# Tuning a nanobody to a Streptomyces HxlR-type protein

The target was a Streptomyces protein containing an HxlR-type helix-turn-helix domain, and the sequence used may represent only one domain of it. The binder was a nanobody (VHH).

Target sequence: MTSKRAKDLNVCGVTAAIAVIDGKWKTSLLWLLESGPHRPAELRRRLPGLSEKVLTQALREMEADGLVHREVHDVLPLKTVYSLTSFGRELSEALAPLSDWGHRRLDRLAAS

Starting nanobody: EVQLVESGGGLVQAGGSLRLSCVASGITYMSYKMAWYRQPPGNERDWVATIDYKMKVYADSVKGRFTVSRDNAKNTLYLQMNSLEPEDTATYYCWDFSRRIWGQGTLVTVSS

Backbone model:
Amino acid sequence: MTSKRAKDLNVCGVTAAIAVIDGKWKTSLLWLLESGPHRPAELRRRLPGLSEKVLTQALREMEADGLVHREVHDVLPLKTVYSLTSFGRELSEALAPLSDWGHRRLDRLAAS
Amino acid sequence: EVQLVESGGGLVQAGGSLRLSCVASGITYMSYKMAWYRQPPGNERDWVATIDYKMKVYADSVKGRFTVSRDNAKNTLYLQMNSLEPEDTATYYCWDFSRRIWGQGTLVTVSS
């Protein structure tokens, strides 16, 4: 799925923000990384159904969008740790009221 | 106006327990994502625990000893603090992520 980059996102900030959290897993990854750095195995453990291939691709895209930072420890065995950048933390915080709205929507659906 | 008011702080001996409350007023519903922070004397605010809908996450320093919970009918967030240590001495604040407001704080002093 191609990203909706600058040509298609010329003036709408909401559309620009949505473009970097597309797909099934990126919002959940942001949420988990709020509590601190994680190794990929830890992220997979907390997100059942997330394959290593899909996780790797999502993290690469998030890194390219400036949301996460990858640190690699060059000791054996090699260890990779991901954390939020300052920009990623800002996005995560901006999502909180939207998340509350979403939870209220789920509650409305359950009551109907 | 929306306000968060913490209570339940006080002086307690090491090994003791306290339950803090954070009452939200001026709202029709409490935000789904809420947190507790604490500020030790002469230090910066440190994150303690987050509750987001059904998910709960704790700082390593309090995991296993503190429990965050909520009562939506009373618009109240709780922090149950067990096995208190002198290092837990701080002013405790609740935080509403969506509304971006802090409570005024409640002081907890743990004596040895």

The site lay on the target's helices. It included W31, E34 and S35, a charged patch around R46, and a stretch from S92 to D107 where H103 sat among the acidic E93, D100 and D107. Numbering is sequential along each chain, without an antibody scheme.

All structures and binding changes described here were predicted by computation, not observed in experiments. In each round, a script made one mutation in the running best, beginning with the starting nanobody.

## Round 1: D52E

Against the target, the D52E form was predicted to perform worse than the running best. In CDR2, D52 had rested against target W31 and hydrogen-bonded to it. The longer glutamate kept these contacts and added a hydrogen bond to target S99, so the contacts did not explain the decline. The mutation was dropped.

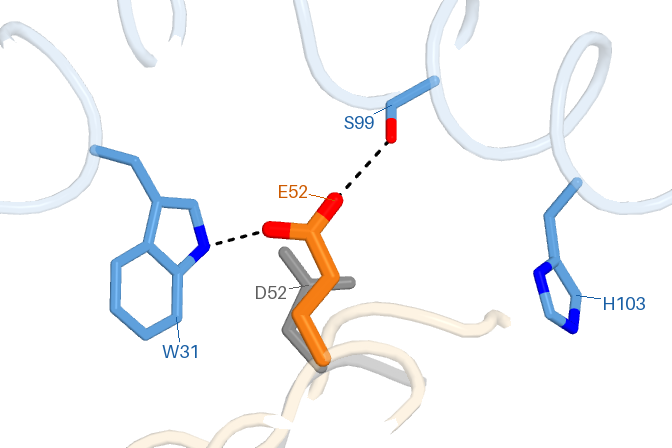
D52E, with the old side chain in gray, the new one in orange, and target W31, S99 and H103 in blue. Throughout, dashed lines are the polar contacts of just the one model drawn; only those that persist from model to model count as bonds in the text.

## Round 2: Y53Q

Carrying Y53Q, the binder formed a weaker predicted interaction than the running best. The CDR2 tyrosine had lain against target H103 and hydrogen-bonded to target D107. Glutamine retained only the histidine contact, perhaps because it was too short to reach the carboxylate. Tyrosine stayed.

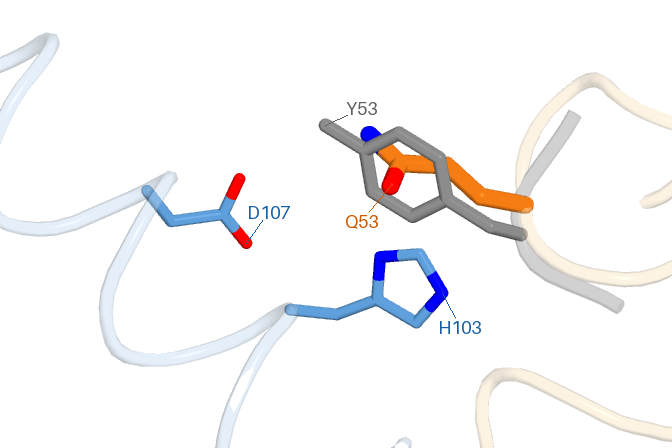
Y53Q beside target H103 and D107.

## Round 3: Y32R

The Y32R variant's predicted affinity increased, making it the running best. In CDR1, Y32 had packed against target D100, H103 and R104, hydrogen-bonding to D107 and, through its backbone, to D100. Arginine kept only the H103 contact, and the pose shifted.

Binder K33 gained packing and a hydrogen bond at target W31, and framework Y37 bonded to the backbone of target S35. Binder Y29 left target R104, while binder S31 and S98 lost hydrogen bonds to target D100 and A96, respectively. The benefit may have come from this reseating, or from placing positive charge near an acidic surface.

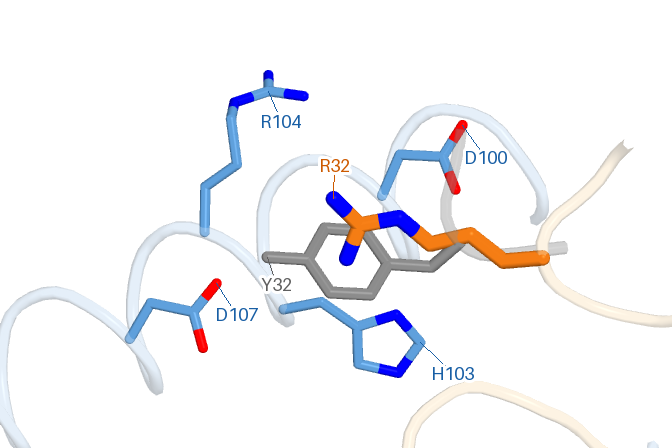
Y32R among target D100, H103, R104 and D107.

## Round 4: K33Y

With K33Y, predicted binding deteriorated sharply versus the running best. The CDR1 lysine had lain along target W31, hydrogen-bonded to its backbone and formed a salt bridge with target E34. The variant could not be placed reliably on the target. A bulky, neutral ring probably could not replace a slender, charged chain, and lysine was kept.

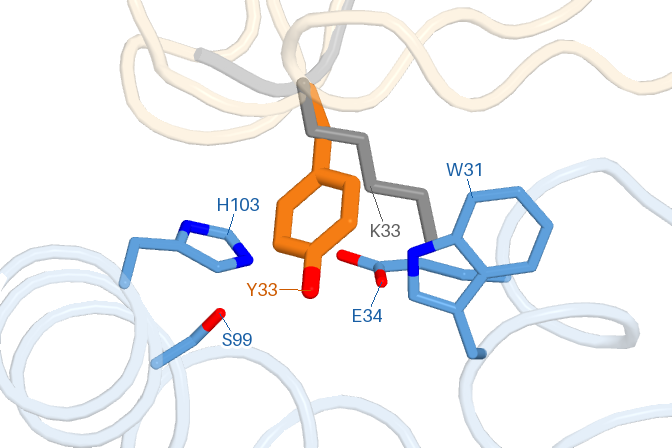
K33Y laid onto the earlier design's pose, with target W31, E34, S99 and H103.

## Round 5: D52E

On the Y32R background, the D52E form was predicted to perform better than the running best and was carried forward. Glutamate preserved aspartate's contacts with target W31, adding a hydrogen bond to target S99 and packing against H103, despite approaching the like-charged D100. Binder V57 moved from target R46 to L32.

Only Y32R distinguished this round from round 1, suggesting that the shifted pose let the longer side chain fit productively.

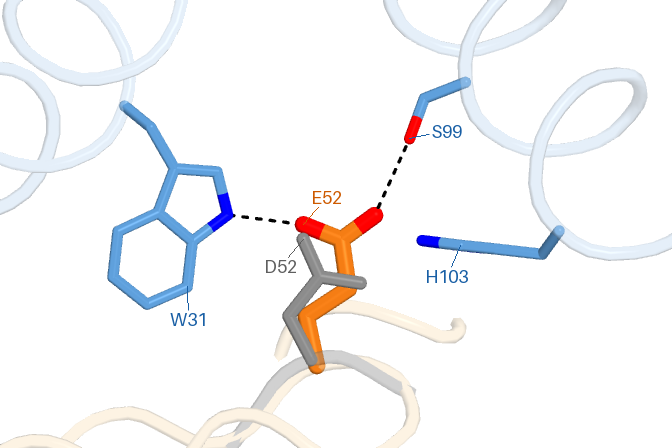
D52E near target W31, S99 and H103.

## Round 6: T50D

Carrying T50D, the binder formed a far weaker modelled interaction than the running best. The CDR2 threonine had touched target W31 and hydrogen-bonded to target S35. Aspartate instead paired with target R46, and the pose moved.

Binder Y37 traded its bond to the target S35 backbone for other contacts with S35 and R46, while binder K33 lost its bonds to target W31 and E34. The new salt bridge apparently could not repay that disruption, so threonine remained.

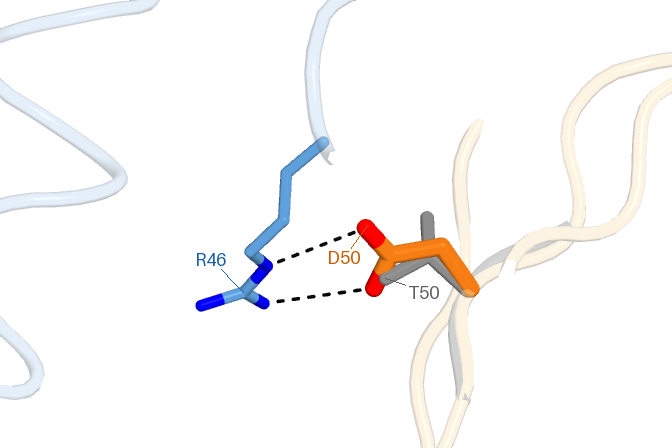
T50D and target R46, with the old binder laid onto the new pose.

## Round 7: V57Y

The V57Y variant's computed affinity decreased greatly, and it was discarded. In CDR2, valine had nestled against target W31 and L32, a hydrophobic surface suited to a compact nonpolar group. No dependable pose emerged with tyrosine, so crowding by the larger ring was only a plausible explanation.

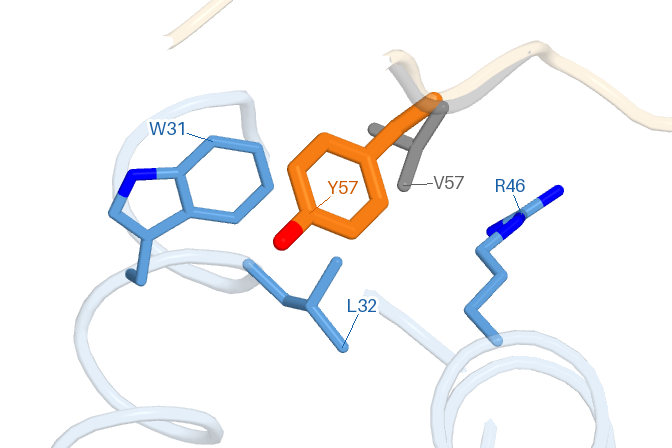
V57Y laid onto the earlier design's pose, with target W31, L32 and R46.

## Round 8: F97K

With F97K, predicted binding fell far below that of the running best. The CDR3 phenylalanine had covered target E34 and S35, whereas the lysine variant's placement was uncertain. Although a nearby glutamate might seem to invite positive charge, this position appeared to depend on the ring's broad packing surface. Phenylalanine was retained.

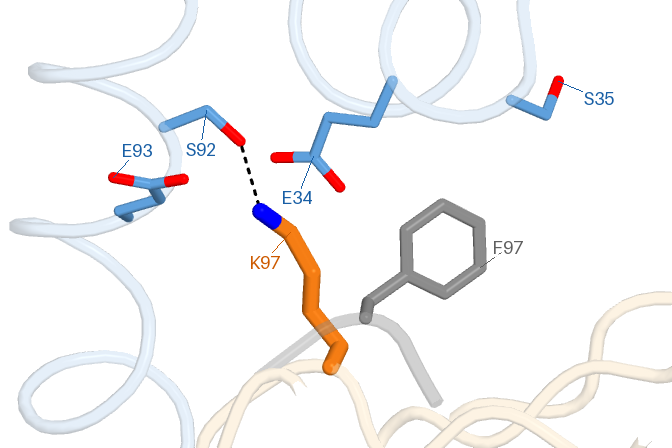
F97K with target E34, S35, S92 and E93.

## Round 9: F97L

The F97L form was predicted to perform far worse than the running best and was set aside. Leucine only grazed target E34 and lost the ring's contact with target S35, suggesting that hydrophobicity alone was insufficient.

Among the accompanying changes, binder R32 switched its salt bridge from target D100 to D107, binder Y53 stopped packing against D107, and framework W47 gained a hydrogen bond to target S35.

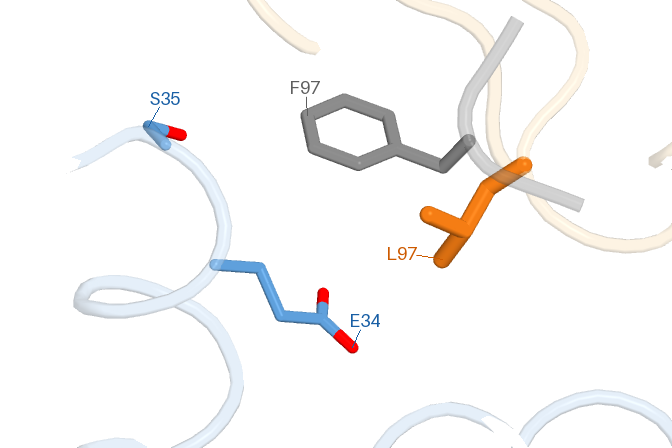
F97L beside target E34 and S35.

## Round 10: Y53R

Carrying Y53R, the binder formed a weaker predicted interaction than the running best. Tyrosine by now lay against target H103, L106 and D107 and hydrogen-bonded to D107. Arginine kept the H103 contact and formed a salt bridge with D107, while binder R32 and R100 gained some packing. Charge pairing apparently did not compensate for the ring's wider fit, and the mutation was dropped.

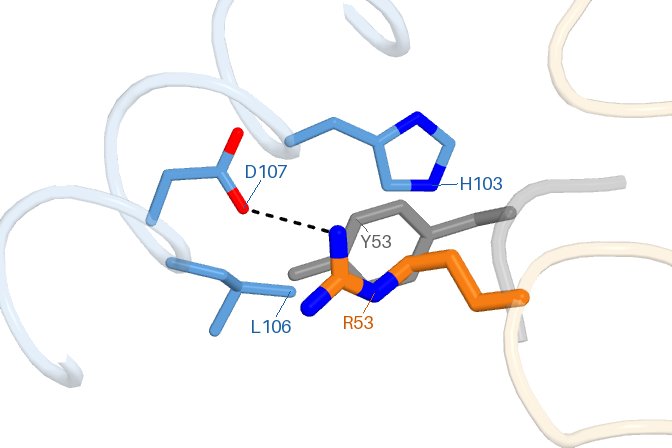
Y53R with target H103, L106 and D107.

## Round 11: S98R

The S98R variant's modelled affinity increased, and it became the running best. In CDR3, serine had been making only marginal contact with target A96. Arginine packed against that alanine and reached target E34 to form a salt bridge, while binder R100 no longer sat near the like-charged target R89. A long, positive side chain probably suited this underused space beside an acid.

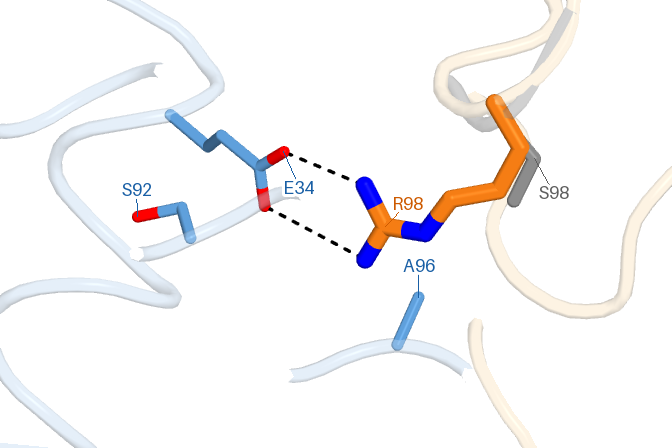
S98R among target E34, S92 and A96.

## Round 12: F97L

With F97L on the background containing S98R, predicted binding deteriorated versus the running best. Leucine packed against target E34 but again lacked phenylalanine's contact with target S35. The penalty was smaller than in round 9, possibly because binder R98 helped hold CDR3 in place. Phenylalanine stayed.

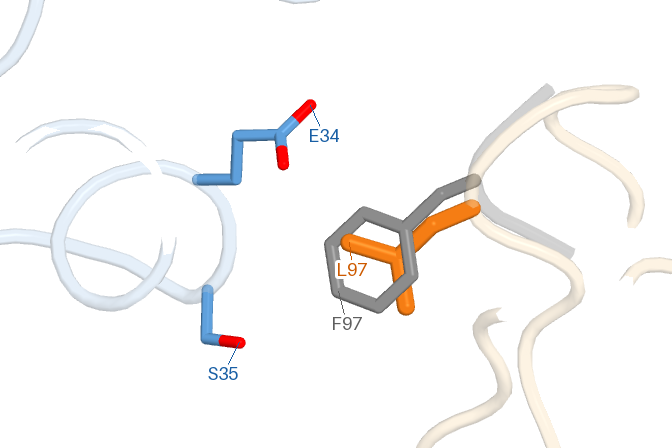
F97L next to target E34 and S35.

## Round 13: K33M

The K33M form was predicted to perform far worse than the running best and yielded no trustworthy pose. Methionine resembles lysine in shape but lacks the ammonium group that had engaged target E34 and the W31 backbone. Together with K33Y, this pointed to the charged tip as the important feature, and lysine was kept.

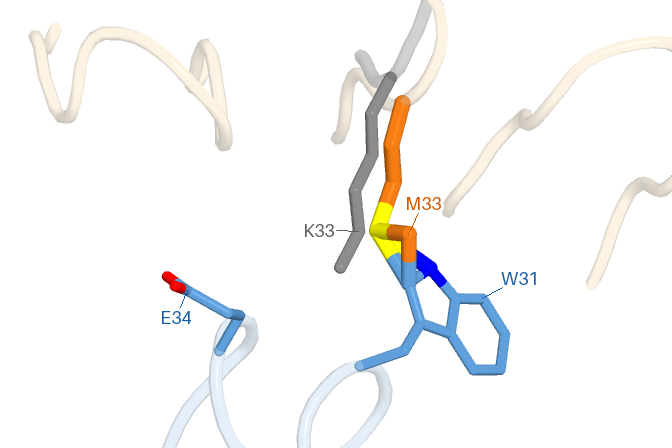
K33M near target W31 and E34.

## Round 14: Y53F

Carrying Y53F, the binder formed a weaker computed interaction than the running best. Without the hydroxyl, the ring still met target H103 but lost the hydrogen bond to target D107 and the packing against L106 and D107. Binder E52 also lost its packing against H103. The hydroxyl seemed to help seat the whole ring, and tyrosine remained.

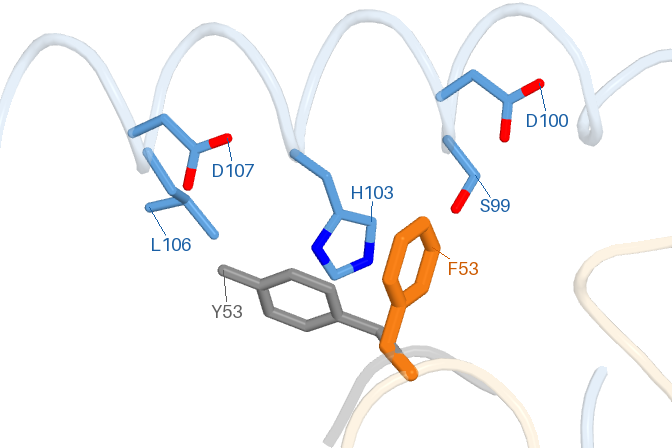
Y53F with target S99, D100, H103, L106 and D107.

## Round 15: F97S

The F97S variant's predicted affinity decreased steeply, and it was discarded. Where phenylalanine had spanned target E34 and S35, the small serine made no lasting contact. Binder T50 also lost its hydrogen bond to S35, and binder V57 slipped from target L32 to R46, suggesting that the ring supported contacts beyond its own.

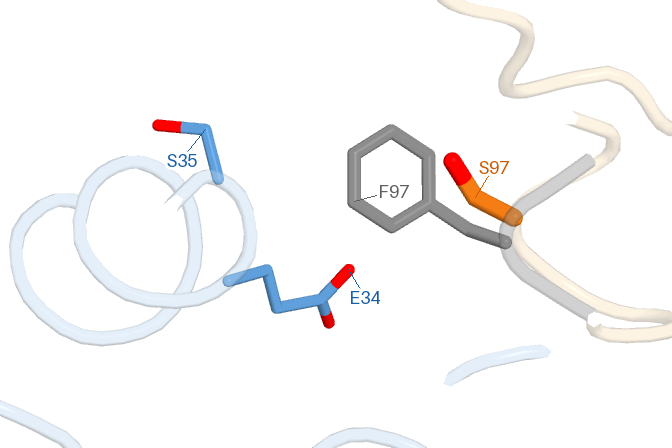
F97S beside target E34 and S35.

## Round 16: R100Y

With R100Y, predicted binding held roughly steady, and the running best was unchanged. The CDR3 arginine had formed a salt bridge with target E93. Tyrosine hydrogen-bonded to that glutamate and packed against both it and target R89. Either the exchange was about even or the position contributed little.

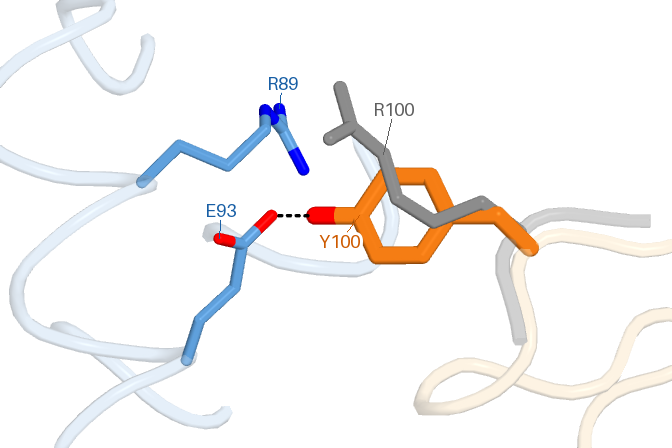
R100Y near target R89 and E93.

## Round 17: R32I

The R32I form was predicted to perform worse than the running best. By this stage, binder R32 lay against target D100 in a salt bridge, despite the nearby positive charge of target R104. Isoleucine touched target H103 instead, while binder E52 exchanged packing for a hydrogen bond at H103 and moved clear of D100. Losing the charge pair probably outweighed the relief from repulsion, and arginine stayed.

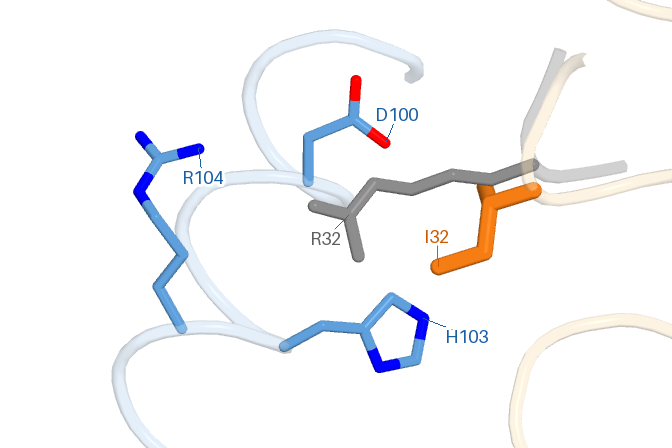
R32I among target D100, H103 and R104.

## Round 18: R100S

Carrying R100S, the binder formed a predicted interaction that roughly matched that of the running best. Serine gave up the salt bridge with target E93 and found no persistent replacement. That pair therefore seemed to add little, as often happens when water competes for charged groups. The running best was retained.

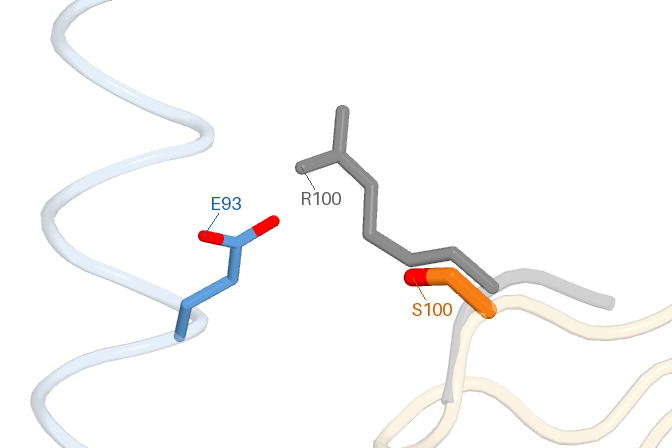
R100S with target E93.

## The final design and what the target favored

The best design came from round 11 and combined Y32R+D52E+S98R. It was predicted to bind far better than the starting nanobody, with a confidently modelled interface.

Final nanobody: EVQLVESGGGLVQAGGSLRLSCVASGITYMSRKMAWYRQPPGNERDWVATIEYKMKVYADSVKGRFTVSRDNAKNTLYLQMNSLEPEDTATYYCWDFRRRIWGQGTLVTVSS

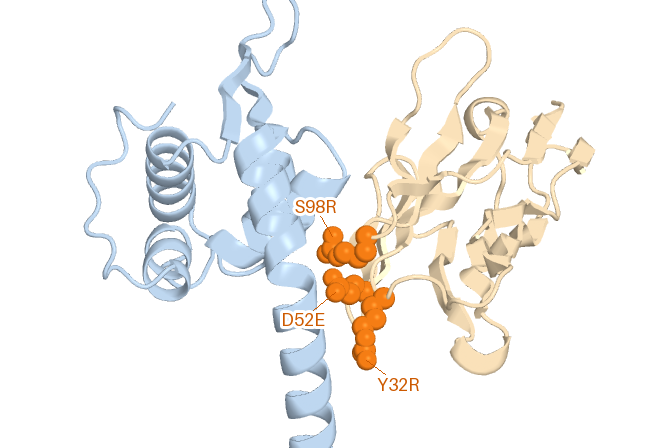
The final complex, with the target in pale blue, the binder in pale orange, and the side chains changed by Y32R+D52E+S98R as orange spheres.

The predictions favored a close fit around target W31, E34 and S35, where the largest penalties arose. On the binder, this meant a charged lysine at 33, a small neutral threonine at 50, a compact hydrophobic valine at 57 and an aromatic ring at 97. Binder Y53 appeared to need both ring and hydroxyl to span target H103 to D107.

They also favored arginines at binder positions 32 and 98, facing target D100 and E34, and glutamate at 52, though only once R32 was present. Binder position 100 tolerated tyrosine and serine. Framework D60 formed salt bridges with target R45 and R46, but their contribution went untested.

The changes to avoid, according to the predictions, were neutralizing binder K33, putting a bulky ring at 57, removing the ring at 97, and trading an established fit for a new salt bridge at 50 or 53.